Scientist: The target is a DUF4232 domain-containing protein from Actinomycetes: MGDHDVLEATPAELDLTLVWRRGDEGSLVGELLATNRADHAVRVSSKPVLVACGLDGADLGVQTIVTAELRIPGYVVLAPGERAEAGVSWGGWDGPPCSGEFLVGLPGGRVRLTASGPRQPESRGPATNLWSSWFERVD

The starting design is a 79-residue minibinder: MDEKEIDEVVRLLMKEPGKPVEFPAENGRKYFFKREPRPDNGIRVIVKDADGKDLDEKDLPEEIKRIYSKIVEDWKKSQ

Modelled complex:
């Protein structure tokens, strides 16, 4: 089976884009889009892990929640140019300001990126936690 | 923990996607499992507590881990 021979994407093999928009009650809801920029198929497994950065570039300390669920297989395969998307959300934050930069943790390493849209949720949001879903193919 | 109870939960989950399956754990709490279809004929199972809230993976009770393991084992045998 060809999927077992497909290697996990390195961070350099993915073009990542994070977009936030306002959700209910001052929260942020968004998407993390991964595009395979390699000339060969890659595998993207597990949920991306988001870390919000403060103005000094360090971890802001926002708690990340990883919701329990079972998926088999726990990955998607992307041919060159194919894309996958993971839903993301951030309910509320009353701590130090976010710079708008995030570290995105993937099995092959972390990527620093600047999100488009609002930098952080309002302080009155429903919860402080950052959350991400599984990557799913959009092509 | 009774292995027959685990086998029955897994059997019910595989039989009818979308139908919640109740699991009364030894700690007196109830959990609800549901299998969601996937386009690739894979398996997706979610678990919620009695209040309908998601469980944090870091705090997953051992009985729930055993149910997930049984599903993985059965899937591997069917390949």
């Amino acid at each position: 089976m060809g999927d077992h021979d497909v290697l996990e994407a390195t961070p350099a093999e993915l073009d990542l884009t994070l977009v936030w928009r306002r959700g209910d009650e001052g929260s942020l809801v968004g998407e993390l889009l991964a595009t395979n920029r390699a000339d060969h198929a890659v595998r993207v497994s597990s949920k991306p892990v988001l870390v919000a950065c403060g103005l000094d570039g360090a971890d802001l300390g926002v708690q990340t929640i990883v919701t329990a669920e079972l998926r088999i297989p726990g990955y998607v395969v992307l041919a060159p140019g194919e894309r996958a998307e993971a839903g993301v959300s951030w309910g509320g934050w009353d701590g130090p300001p976010c710079s708008g930069e995030f570290l995105v943790g993937l099995p092959g390493g972390r990527v620093r990126l600047t999100a488009s849209g609002p930098r952080q949720p309002e302080s009155r949001g429903p919860a402080t936690n950052l959350w991400s879903s599984w990557f799913e193919r959009v092509d | 923990m009774d292995e027959k109870e685990i086998d029955e939960v897994v059997r019910l989950l595989m039989k009818e996607p979308g139908k919640p399956v109740e699991f009364p754990a030894e700690n007196g709490r109830k959990y609800f499992f549901k299998r969601e279809p996937r386009p690739d004929n894979g398996i997706r199972v979610i678990v919620k507590d009695a209040d309908g809230k998601d469980l944090d993976e870091k705090d997953l009770p051992e009985e729930i881990k055993r149910i997930y393991s049984k599903i993985v084992e059965d899937w591997k045998k069917s390949q």

How does it sit?

Colleague: All structures and outcomes here are computed predictions, unverified by measurement. The binder's third strand pairs with the target, I43 and V45 making backbone hydrogen bonds to target I72 and L70, while binder R44 forms a salt bridge with target E69. In the following loop, L55 and D56's neighbour E57 bond to the backbone of target A68 and V66. The binder's second helix covers target L70 and I72.

Scientist: R to M at position 44 and L to K at position 55: keep or toss?

Colleague: Toss; predicted binding worsens sharply. No reliable pose emerges. Methionine cannot keep the salt bridge to target E69, a plausible cause, though either edit could be responsible.

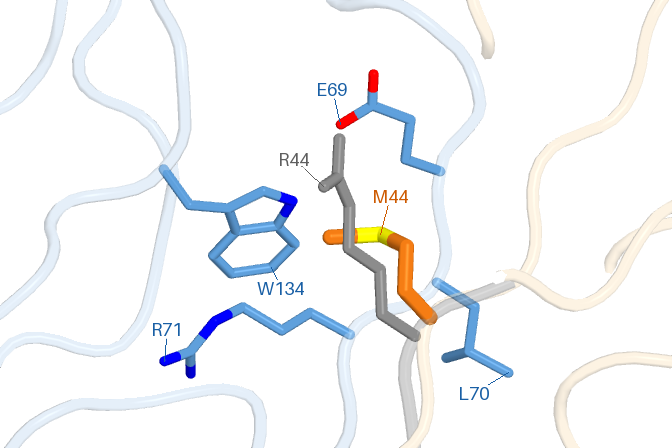
R to M at position 44 near target E69 and R71, with the old side chain gray, the new one orange and target residues blue. The close-ups each come from a single predicted structure, whose polar contacts are dashed; the discussion ignores those that don't recur across predictions.

Scientist: Tag I to V at position 43 plus Y to F at position 68: better, worse or tie?

Colleague: Better, as modelled, so this becomes the parent. Both smaller side chains keep their contacts, V43 with target I72 and F68 with target E69 and L70. Binder R38 trades hydrogen bonds to the target backbone for a salt bridge with target E136. Neither edit earns sole credit.

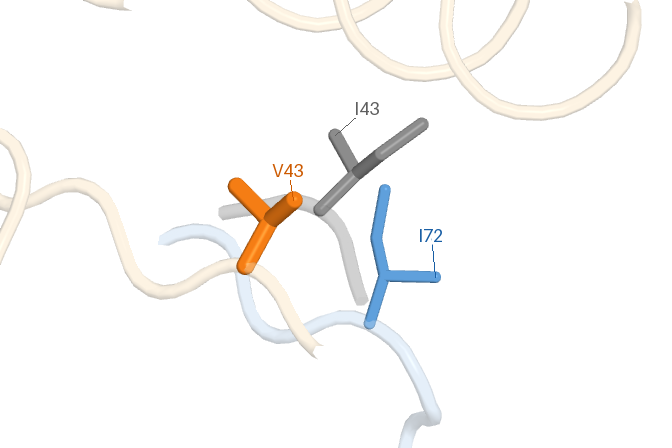
I to V at position 43, beside target I72.

Scientist: Would it bind better or worse after L to I at position 55 and D to W at position 56?

Colleague: Worse, the prediction says. Position 55 still bonds to target A68, and position 56 still rests against target I65, so the contacts don't explain it.

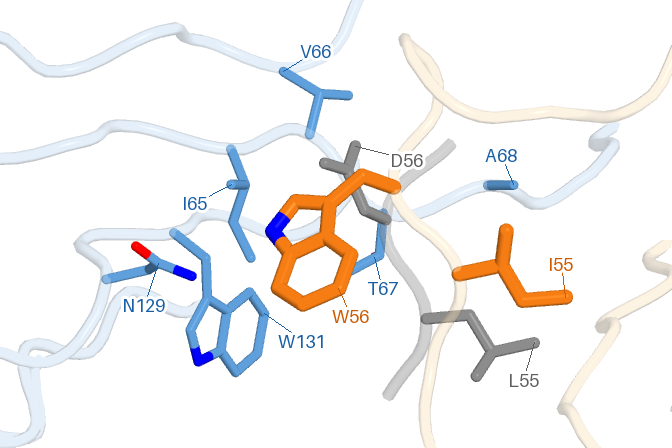
L to I at position 55 and D to W at position 56, near target I65, A68 and W131.

Scientist: Rate V to S at position 45 with L to G at position 60: helps, hurts or neutral?

Colleague: Hurts predicted binding badly. S45 keeps the backbone bond to target L70, but G60 loses hold of target A68, and new contacts from binder I46 and V47 apparently cannot compensate. Serine also favors strands less than valine.

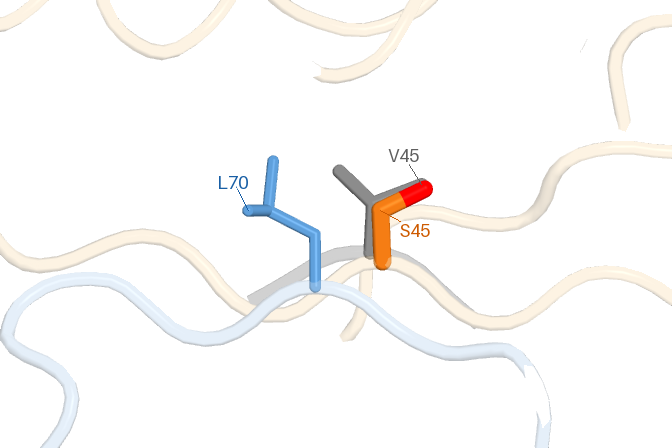
V to S at position 45, beside target L70.

Scientist: Is it a worse binder than the parent after L to S at position 55 and L to M at position 60?

Colleague: Yes, it is expected to bind worse. Both positions still engage target A68, leaving no clear cause.

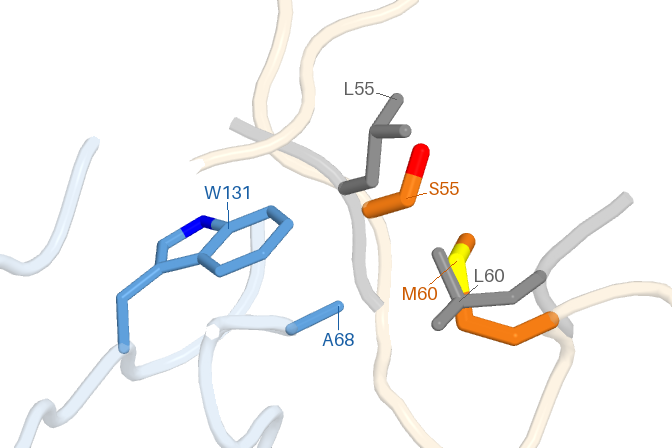
L to S at position 55 and L to M at position 60, near target A68 and W131.

Scientist: What happens to binding with D to E at position 40 and E to D at position 57?

Colleague: It is predicted to rise, making this the parent. D57 retains the salt bridge to target K47 and contacts with target V66 and A68, perhaps with less flexibility to give up. Binder E40 approaches the like-charged target E136, hardly an obvious benefit, but this round cannot separate the edits.

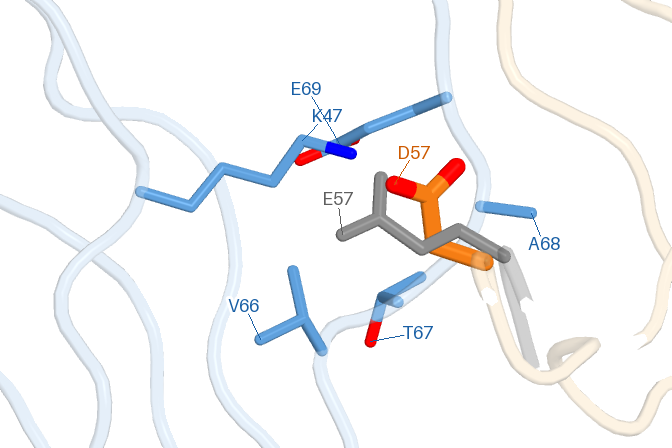
E to D at position 57, near target K47, V66 and A68.

Scientist: R to Q at position 38 and D to E at position 57: keep or toss?

Colleague: Toss; modelled binding weakens. Q38 only grazes target R71 and E136, losing the salt bridge to the latter, while E57 still pairs with target K47. The lost charge or the longer acid could be to blame.

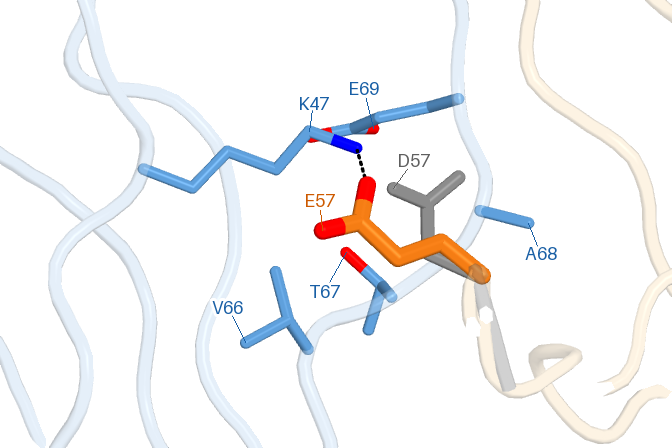
D to E at position 57, near target K47, V66 and A68.

Scientist: How would you tag V to Y at position 47 plus D to I at position 57?

Colleague: Far worse, by prediction. Binder Y47 touches target A68 as valine does. I57 keeps its backbone bond but cannot pair with target K47, suggesting that the negative charge matters.

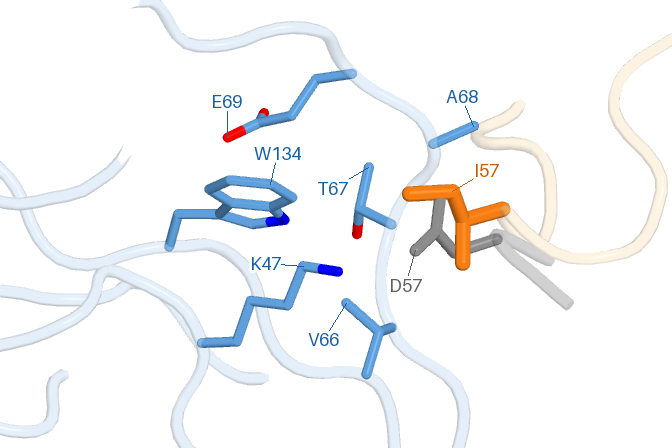
D to I at position 57, near target K47 and V66.

Scientist: Better or worse after L to R at position 55 and L to G at position 60?

Colleague: Much worse, as computed. R55 keeps its backbone bond, but G60 again lets go of target A68, and binder D57 detaches from target V66. Glycine may loosen this loop.

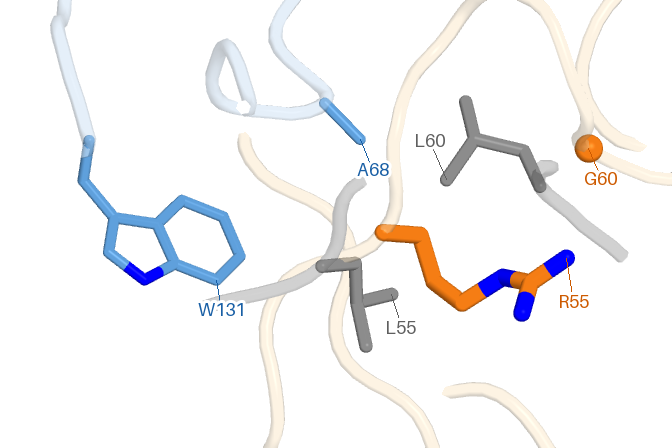
L to R at position 55 and L to G at position 60, near target A68 and W131.

Scientist: Rate R to V at position 44 with F to Y at position 68.

Colleague: Hurts greatly, in the model. The parent's R44 forms salt bridges with target E69 and E136; valine merely leans on target R71. Y68 packs as phenylalanine does, so lost charge pairing is the more visible suspect.

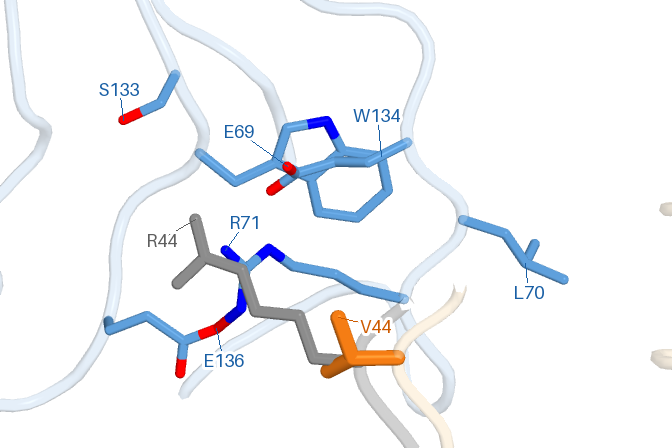
R to V at position 44, near target E69, R71 and E136.

Scientist: Is it worse than the parent after V to I at position 43 and I to M at position 71?

Colleague: Yes, predicted binding is weaker. Both positions keep their partners, but binder V72 slips off target L70, perhaps reflecting a disturbed hydrophobic fit.

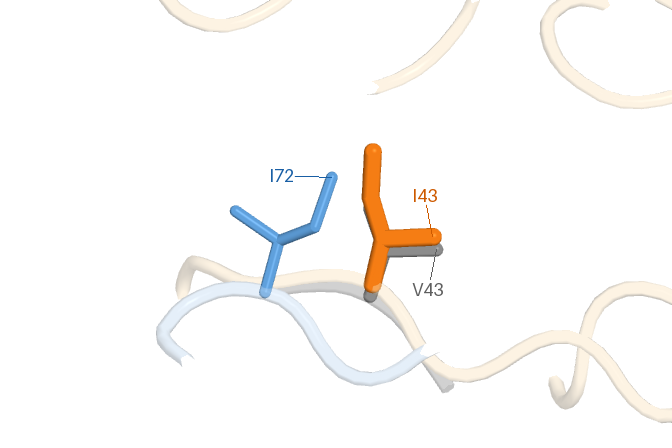
V to I at position 43, beside target I72.

Scientist: What happens with E to R at position 40 and R to F at position 44?

Colleague: Expected binding drops steeply. R40 finds no lasting partner, and F44 lies against target E69 and R71 with no charge to offer the nearby acids. Binder D57 also loses its salt bridge to target K47.

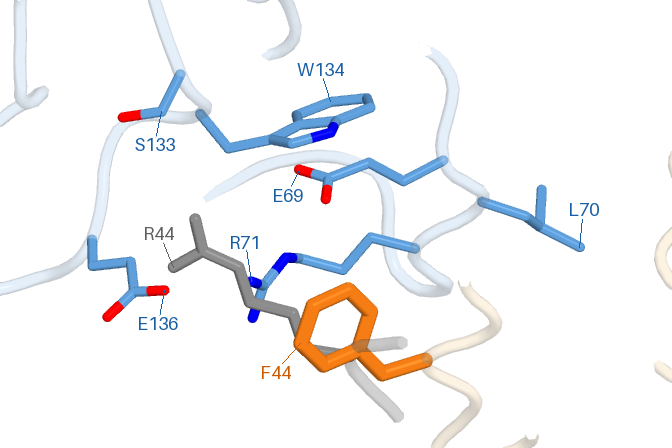
R to F at position 44, near target E69, R71 and E136.

Scientist: E to Q at position 40 and V to R at position 45: keep or toss?

Colleague: Toss; predicted binding is far poorer, with no dependable pose to inspect. A long, charged side chain at position 45 may be ill suited beside the hydrophobic target L70.

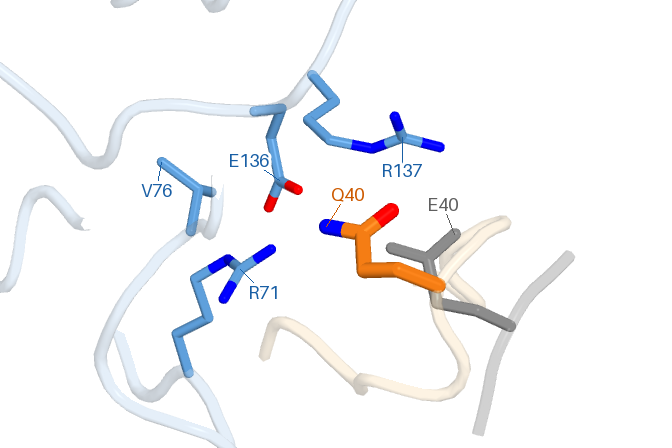
E to Q at position 40, laid onto the parent's pose, near target R71 and E136.

Scientist: Tag F to M at position 68 plus I to A at position 71.

Colleague: Far worse in the model, which cannot place the binder with confidence. Both parent residues cover target L70, so losing the ring and shortening the isoleucine plausibly strips away that cover.

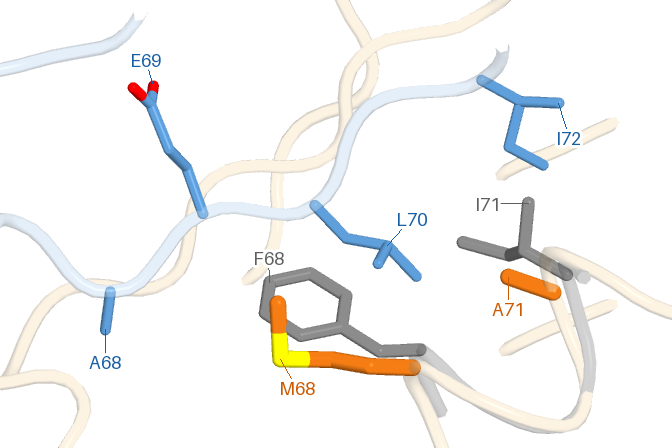
F to M at position 68 and I to A at position 71, near target E69 and L70.

Scientist: Would it bind better or worse after V to L at position 43 alone?

Colleague: Worse, by prediction. L43 still bonds to and touches target I72, but binder V47 loses contact with target A68. Valine's compact, strand-favoring shape seems to fit better.

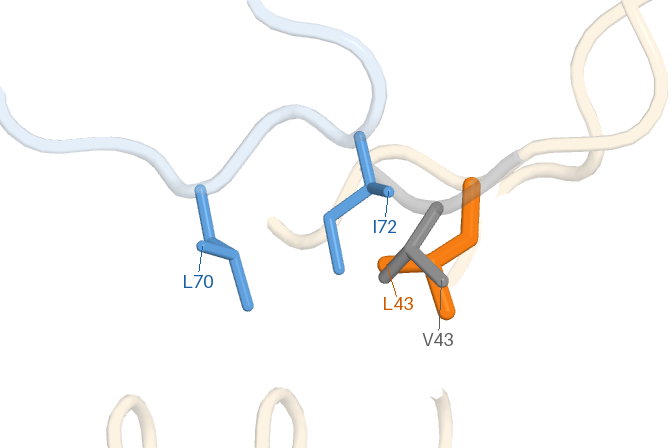
V to L at position 43, near target L70 and I72.

Scientist: Rate R to E at position 38 with F to Y at position 68.

Colleague: Hurts computed binding severely. Y68 gains a hydrogen bond to the backbone of target A68, but E38 forfeits the salt bridge with target E136. The charge reversal may outweigh that gain, though tyrosine could carry its own cost.

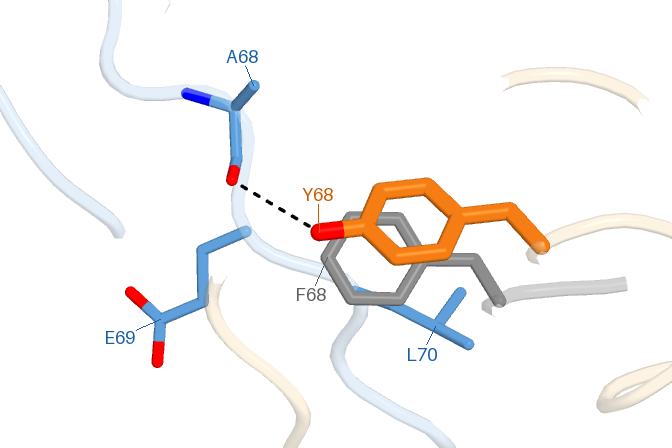
F to Y at position 68, near target A68, E69 and L70.

Scientist: Is it worse than the parent after D to P at position 56?

Colleague: No, it is predicted to bind better and becomes the parent. Position 56 shifts from target I65 to target W131. Proline often sits well against aromatic rings, and may also stiffen the loop between binder L55 and D57.

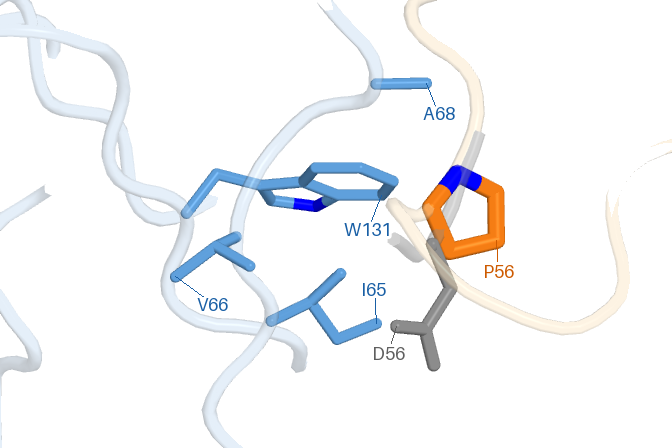
D to P at position 56, near target I65 and W131.

Scientist: What happens with R to K at position 44 and V to K at position 45?

Colleague: Predicted binding plunges, and the pose is uncertain. K44 preserves the positive charge, though not arginine's hydrogen-bonding geometry, while K45 would bring charge near target L70. Either could contribute.

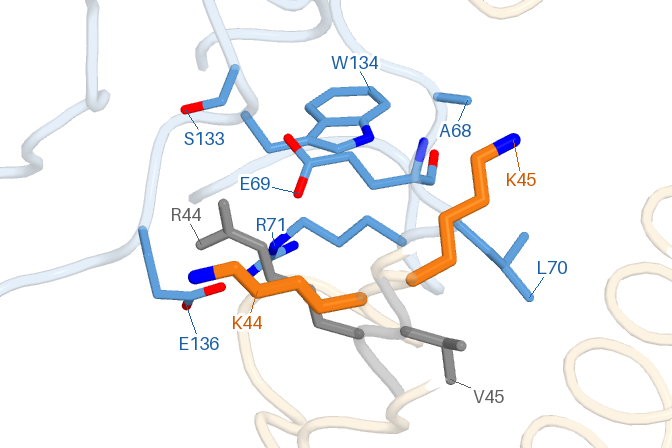
R to K at position 44 and V to K at position 45, laid onto the parent's pose, near target E69 and L70.

Scientist: Which design is best overall?

Colleague: The one carrying E40, V43, P56, D57 and F68: MDEKEIDEVVRLLMKEPGKPVEFPAENGRKYFFKREPRPENGVRVIVKDADGKDLPDKDLPEEIKRIFSKIVEDWKKSQ

It is predicted to bind far better than the start, with a confidently modelled interface.

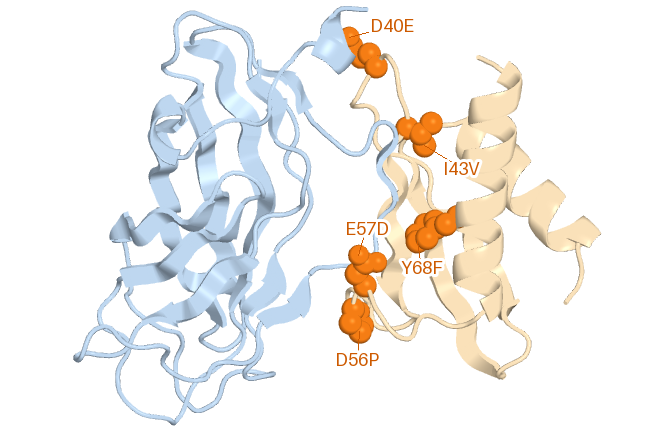
The whole final complex, target pale blue and binder pale orange, with side chains that differ from the start as orange spheres.

Scientist: So what does this target want from a binder?

Colleague: The predictions favor backbone pairing with target V66, A68, L70 and I72, through binder positions 57, 55, 45 and 43. Valine suits 43 and 45. Hydrophobic binder residues F68, I71, V72 and W75 cover target L70 and I72, while binder V47 and L60 cover target A68. In the binder's loop, they favor leucine at 55, proline at 56 against target W131, and a short acid at 57 facing target K47. They also favor keeping binder R44 for target E69 and binder R38 near target E136.

They argue against larger residues at 43, polar or charged ones at 45, glycine at 60, thinning the helix's hydrophobic face, and replacing either arginine. Most of this is inferred from paired edits; only proline over aspartate at 56 and valine over leucine at 43 are isolated.